The target is an ACT domain protein from an uncultured archaeon.

Target sequence: MKQLTIVTDDRVGLLADISYILGRSRINIDSISAGVAGGKAFINLSINDASRATALLKTNKYEVVESDMLVVKLPDTPGELAAVSKKLTDANISIQSVAVLAKGENVVFDGIKVDKIESARKLLKEYIDFEK

Starting nanobody binder, numbered sequentially along the chain: QVQLVESGGGLVQAGGSLRLSCAASGSIFSIFAQGWYRQAPGKQRELVATIKMYGDTKYADSVKGRFTISRDNAKNTVYLQMNSLKPEDTAVYYCRHKILRRLGPVDYWGQGTQVTVSS

This is the structural model for those sequences.
Amino acid sequence: MKQLTIVTDDRVGLLADISYILGRSRINIDSISAGVAGGKAFINLSINDASRATALLKTNKYEVVESDMLVVKLPDTPGELAAVSKKLTDANISIQSVAVLAKGENVVFDGIKVDKIESARKLLKEYIDFEK
Amino acid sequence: QVQLVESGGGLVQAGGSLRLSCAASGSIFSIFAQGWYRQAPGKQRELVATIKMYGDTKYADSVKGRFTISRDNAKNTVYLQMNSLKPEDTAVYYCRHKILRRLGPVDYWGQGTQVTVSS
């Protein structure tokens, strides 16, 4: 299974609409979840056919996060990003860039571009589970 | 809110067949997945079969080729056709609906229906 993250303006019916778009084309979604902050929604998908899904989502005007970028949900407190960065560095995963993607009241969503995306995803599993 | 009603369980001889049904009622926006699980006395609940929104199915190895999951979307109902039943299939069978909510799927479970397969 491959992971995709969608970034879009938050609205009612987002997950149903995305599930419909992909399902019409017989793209199986293993899991889907969302996190919201600052009027933005971040939707994680676990799917079999990431290439077709990405193309279809872009055709429908959704922004798909780059395949080497991991979106993490962190508390908006000092030191949280530094702790994540240390975990990556200690595991010999190079950080190529970091960007703040959205801020909410007590949460921030950061994009972290890395050289070893699958290793980073496994290492940071607790930070990419957006369940509320 | 959402209620699941299972039917079709009972006592059957080995080699026989049963068809389980599970209908969902209430405010249902979208169904992400449906499935059947079972729990034998003294064991953990285990997956039997699942069907995803657009038809992808998965089966436990122990039931492959004997059991078939299907659904009727107009009735929000999922079925389990159980053929060539064995005493080892004896369990309480639970249906599960994963209903899509704003931030992700939410699980709903039935109360369970007993299936007993005699030798």

Every structure and every effect on binding described here is computed, not measured.

Q: Judge the variant with phenylalanine in place of the binder's Leu103, in CDR3: does predicted binding drop?

A: No, it holds about steady. Either residue touches target Ala34 and shares a backbone hydrogen bond with it. The ring also reaches target Val36, with no clear benefit, so the starting design remains the running best.

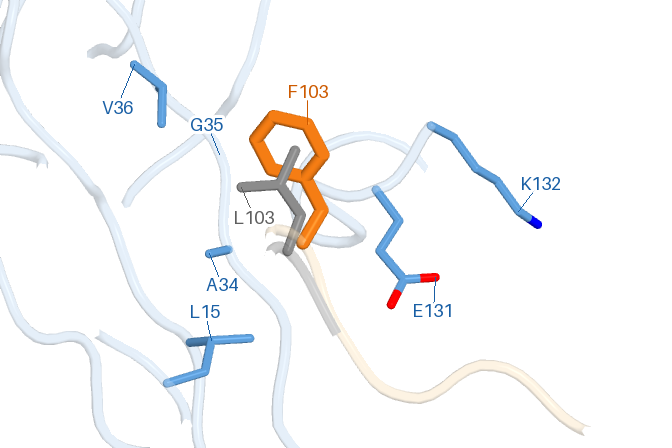
Phenylalanine (orange) in place of Leu103 (gray), with target residues in blue, including Ala34 and Val36. Dashes in these pictures mark polar contacts in a single prediction; only those that persist from model to model count as bonds in the text.

Q: Would tryptophan in place of Leu103 tighten or loosen the modelled grip on the target?

A: Loosen it. The variant has no reliable pose, so the fate of the bond to target Ala34 is unknown. The double ring may be too bulky for a site that accepts phenylalanine. Leucine stays.

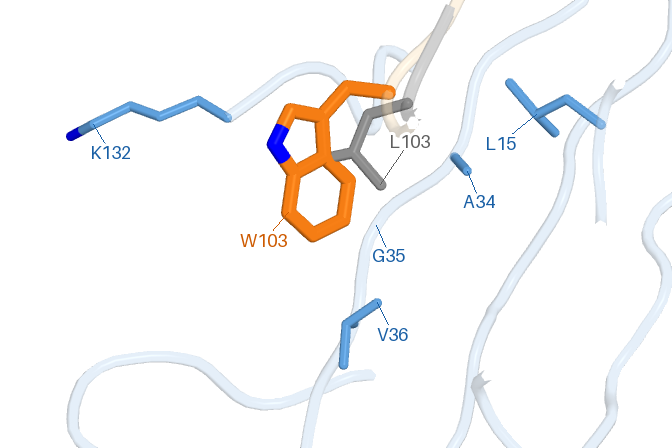
Tryptophan in place of Leu103, with target Leu15, Ala34 and Val36.

Q: What happens to predicted affinity with valine in place of the binder's Leu100, in CDR3?

A: It falls. Leucine rests against Leu15 and Ala16 on a target helix, while the valine variant cannot be placed with confidence. In this version of the binder, the shorter side chain may reach that hydrophobic patch poorly. The mutation is dropped.

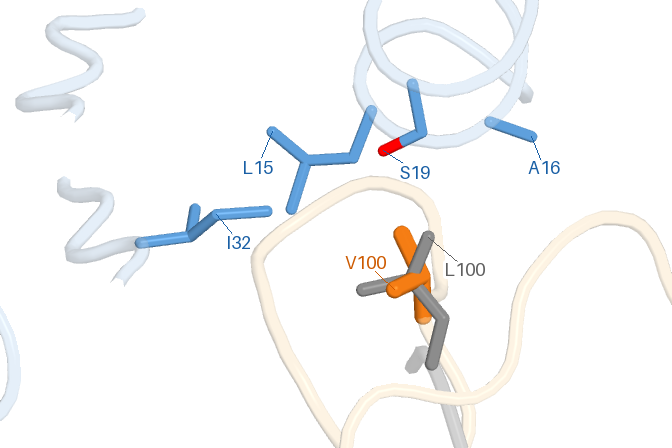
Valine in place of Leu100, with target Leu15, Ala16 and Ile32.

Q: Judge a binder with serine in place of Phe29 (CDR1), aspartate in place of Lys52 (CDR2), arginine in place of Gly104 and alanine in place of Pro105 (both CDR3): does computed binding drop?

A: Yes, it drops, and no dependable pose emerges. Before the change, Phe29 has no stable contact, Lys52 grazes target Ile29 and Asp30, Gly104 grazes target Leu15, Ile32 and Ser33, and Pro105 leans on target Ile32. Repulsion from Asp30 or crowding by arginine is plausible, but no single mutation can be blamed. None is kept.

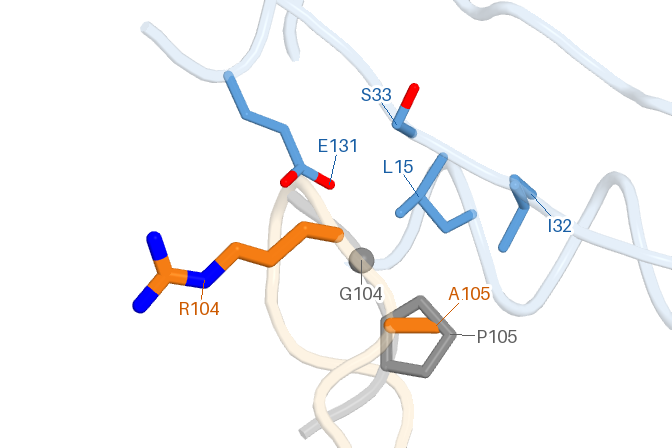
Arginine in place of Gly104 and alanine in place of Pro105, with target Leu15, Ile32, Ser33 and Glu131.

Q: Would glutamate in place of the binder's Arg101, in CDR3, tighten or loosen the predicted grip?

A: Loosen it. Arginine only brushes target Leu15, and the variant's pose is uncertain, so contacts do not explain the loss. The charge reversal might disturb the loop or its electrostatic match to the target. Arginine stays.

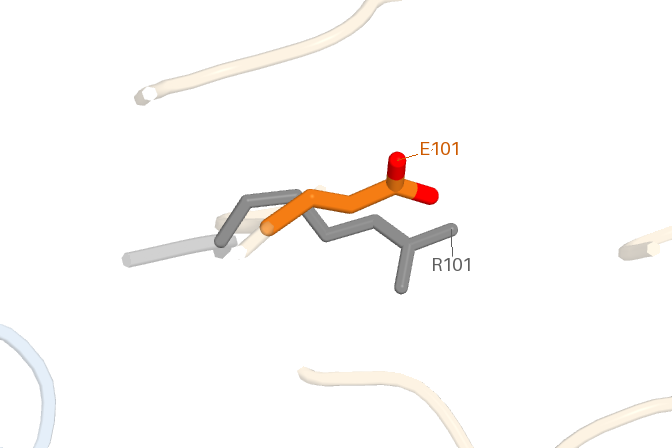
Glutamate in place of Arg101, laid onto the earlier design's pose, with no target residue near enough to draw.

Q: What happens to expected affinity with serine in place of the binder's Pro105?

A: It falls. Proline lies against target Ile32, and the serine variant has no trustworthy pose. Proline's ring restricts the backbone, and the starting loop may depend on that stiffness or on the contact. The running best is unchanged.

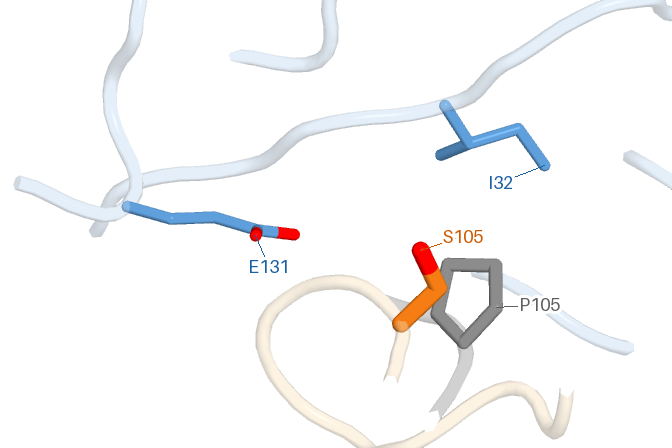
Serine in place of Pro105, with target Ile32 and Glu131.

Q: Judge a binder with leucine in place of Phe32 (CDR1), asparagine in place of Tyr54 (CDR2), valine in place of Leu100 and serine in place of Pro105: does predicted binding drop?

A: No, it climbs sharply, and this variant becomes the running best. Where Phe32 covers target residues Ile29 through Ile32, the smaller Leu32 touches just Ile29 and Ile32. Tyr54 lies on target Tyr20 and Gly23, whereas Asn54 settles against a target loop, making backbone hydrogen bonds with Arg26 and Asn28 and a further bond to Asn28. Binder Lys52 now touches that same Asn28, and binder Met53 leaves target Ser19 and gains a backbone hydrogen bond with Asn28.

In CDR3, Val100 keeps target Leu15 and trades Ala16 for Ile32. Ser105 makes two hydrogen bonds to the backbone of target Ile32, one through its own backbone. Serine offers an amide hydrogen and a hydroxyl, both absent from proline and both suited to an exposed strand edge.

This step cannot divide the credit. Yet Val100 and Ser105 each hurt when introduced alone, so their effects appear to depend on the residues around them.

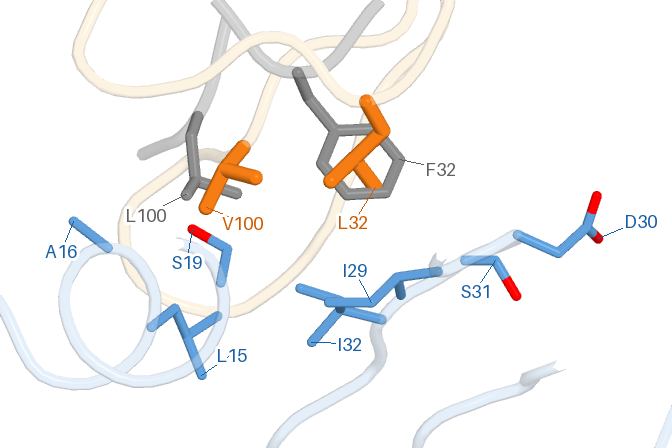
Leucine in place of Phe32 and valine in place of Leu100, with target Leu15, Ala16, Ile29 and Ile32.

Q: Would serine in place of the binder's Gly104 tighten or loosen the computed grip?

A: Tighten it. Glycine only skims the target, while serine sits against target Ser33 and hydrogen-bonds to Glu131. These gains seem to outweigh two lost contacts, binder Leu32 with target Ile32 and binder Leu103's packing against target Ala34. Ser104 joins the running best.

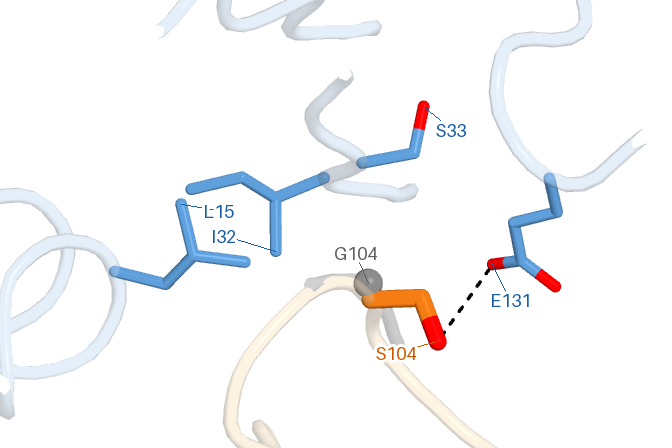
Serine in place of Gly104, with target Ile32, Ser33 and Glu131.

Q: What happens to modelled affinity with isoleucine in place of the binder's Leu103?

A: It falls. The backbone bond to target Ala34 survives, but neighboring binder Arg102 loses its salt bridge to target Asp10. Unlike leucine or phenylalanine, isoleucine branches next to the backbone, which may shift the loop. Leucine stays.

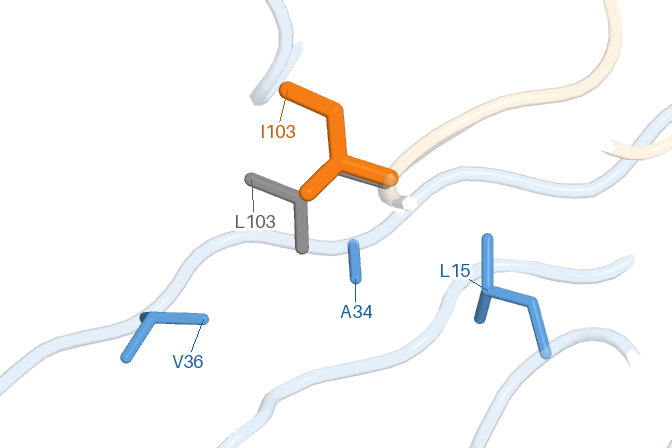
Isoleucine in place of Leu103, with target Leu15, Ala34 and Val36.

Q: Judge the variant with leucine in place of the binder's Asn54: does predicted binding drop?

A: Yes, it drops. Leucine touches target Arg26, Ile27 and Asn28, but of asparagine's hydrogen bonds it keeps only the backbone one with Asn28. Binder Met53 also loses its bond to Asn28, although binder Asp56 gains one. This loop seems to reward polar bonding over extra hydrophobic contact, and Asn54 is retained.

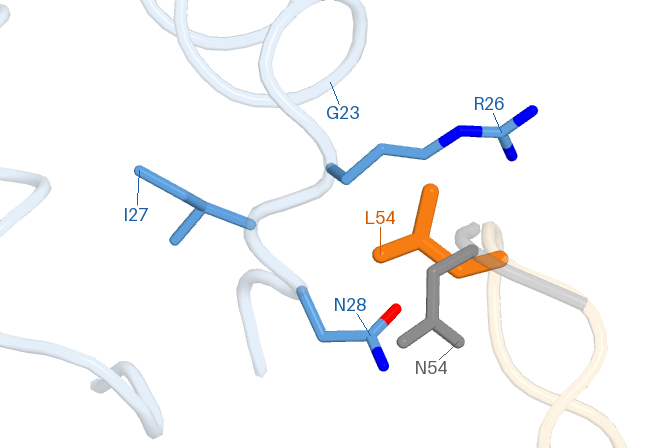
Leucine in place of Asn54, with target Arg26, Ile27 and Asn28.

Q: Would leucine in place of the binder's Phe29 tighten or loosen the expected grip?

A: Neither, likely. Phenylalanine now brushes target Ala16, and leucine makes fuller contact with it, but so small a patch may contribute little. The running best keeps Phe29.

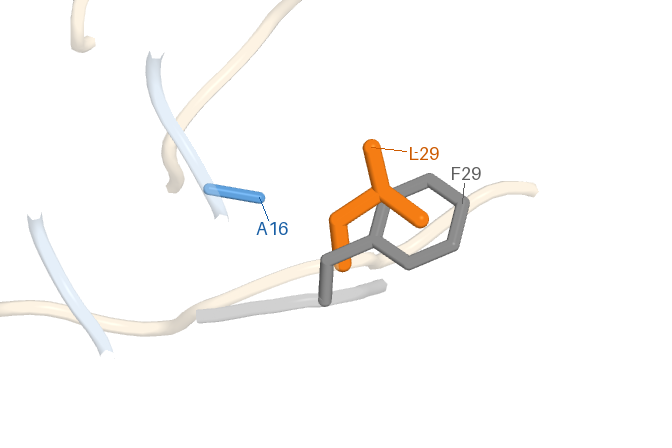
Leucine in place of Phe29, with target Ala16.

Q: What happens to predicted affinity with leucine in place of the binder's Val100?

A: It falls steeply. Leucine holds target Leu15 but loses Ile32. A new hydrogen bond from binder Asn54 to the backbone of target Arg26 and a contact between binder Lys98 and target Asp30 do not compensate. Leucine is the better of the two in the starting design, so valine's advantage probably comes from its fit within the remodelled interface. Valine stays.

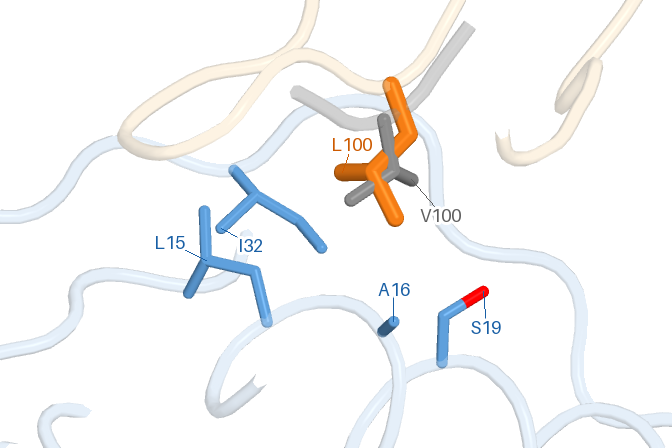
Leucine in place of Val100, with target Leu15, Ala16 and Ile32.

Q: Judge the variant with arginine in place of the binder's Lys98, in CDR3: does computed binding drop?

A: No, it stays about level. Lysine scarcely reaches target Asp30, while arginine hydrogen-bonds to its backbone. The bond may merely replace one with water. The mutation is not carried forward.

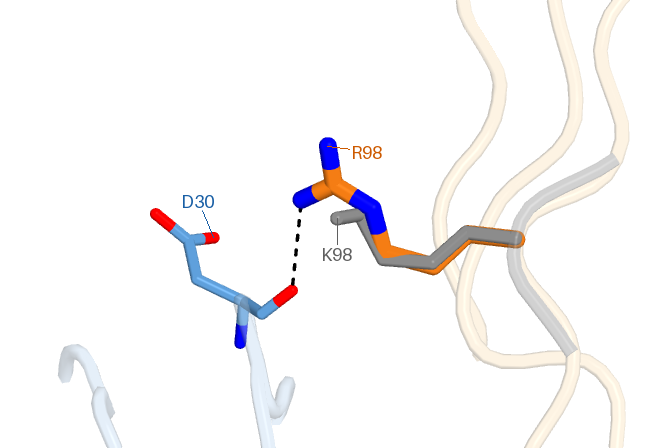
Arginine in place of Lys98, with target Asp30.

Q: Would leucine in place of Val100, glutamate in place of Arg101, glycine in place of Ser104 and threonine in place of Ser105 together tighten or loosen the binder's predicted grip?

A: Loosen it greatly, leaving no reliable pose. The replaced residues supply contacts with target Leu15, Ile32, Ser33 and Glu131. Earlier single comparisons disfavor the first three mutations, but their shares here are unknown, and threonine is untested alone. All four are discarded.

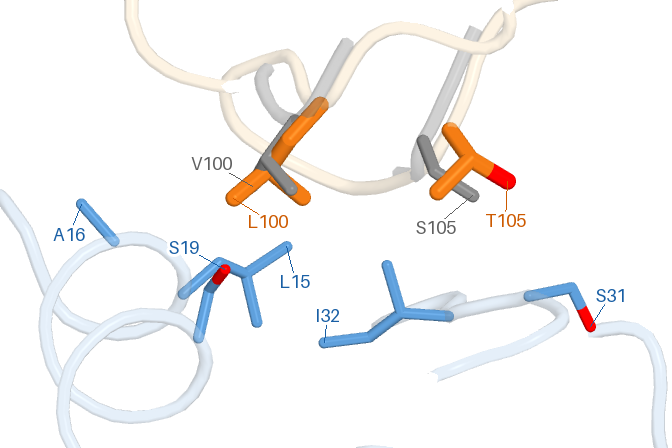
Leucine in place of Val100 and threonine in place of Ser105, with target Leu15, Ser31 and Ile32.

Q: What happens to modelled affinity when the binder has serine in place of Phe29, glutamine in place of Met53, isoleucine in place of Thr57 and glycine in place of Ser104?

A: It falls. Gly104 gives up the packing against target Ser33 and the bond to Glu131, and Gln53, in CDR2, lacks methionine's backbone bond with target Asn28. Ser29 and Ile57 make no stable contact. New hydrogen bonds from binder Asn54 and Asp56, to target Arg26 and Asn28 respectively, do not rescue the variant. Losing Ser104 probably contributes, though this step does not isolate it. The running best stands.

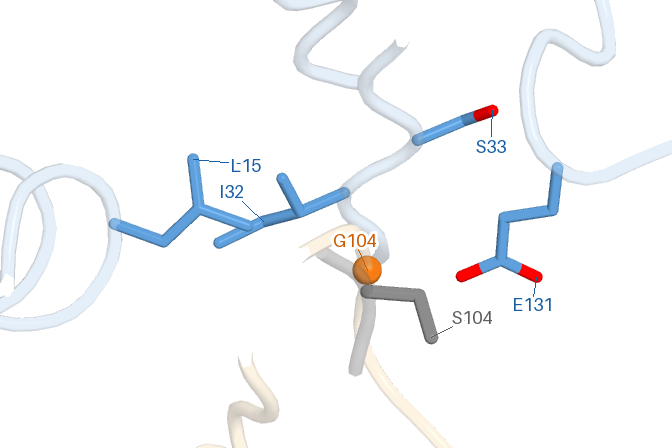
Glycine in place of Ser104, with target Ile32, Ser33 and Glu131.

The best design overall has leucine in place of Phe32, asparagine in place of Tyr54, valine in place of Leu100, serine in place of Gly104 and serine in place of Pro105. Its interface is modelled with confidence, and it is predicted to bind far better than the start.

Its sequence: QVQLVESGGGLVQAGGSLRLSCAASGSIFSILAQGWYRQAPGKQRELVATIKMNGDTKYADSVKGRFTISRDNAKNTVYLQMNSLKPEDTAVYYCRHKIVRRLSSVDYWGQGTQVTVSS

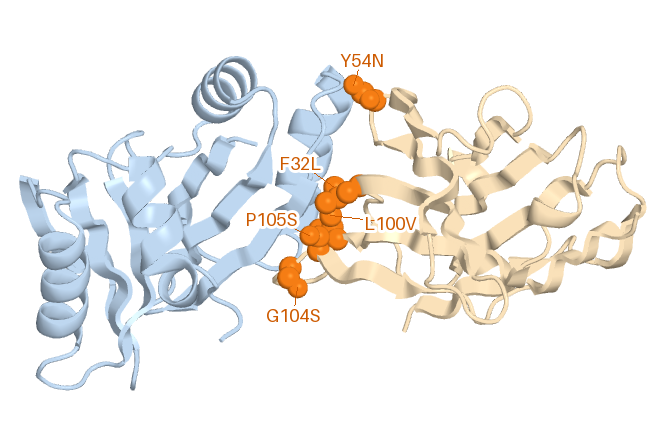
The whole final complex, with the target pale blue, the binder pale orange and the side chains that differ from the start as orange spheres.

The predictions favor a binder whose CDR3 pairs with the target strand from Ile32 to Ala34. Small polar side chains suit binder positions 104 and 105, where serines bond to target Glu131 and the Ile32 backbone. Position 103 bonds through its backbone to target Ala34 and suits leucine, with phenylalanine tolerated in the starting design. Alongside, compact hydrophobic Val100 spans target Leu15 and Ile32, and positively charged Arg102 pairs with target Asp10 and bonds to the Arg11 backbone.

They also favor a polar anchor on the target loop at Arg26 and Asn28, supplied by binder Asn54 with support from Lys52 and Met53, while binder Leu32 covers target Ile29.

They disfavor tryptophan or isoleucine at binder position 103, leucine at 54, glutamate at 101, glycine at 104 and, in the final interface, leucine at 100. An added contact does not always improve predicted binding, and Val100 and Ser105 are favored as part of a set with Leu32 and Asn54, although each is a setback when added alone to the starting design.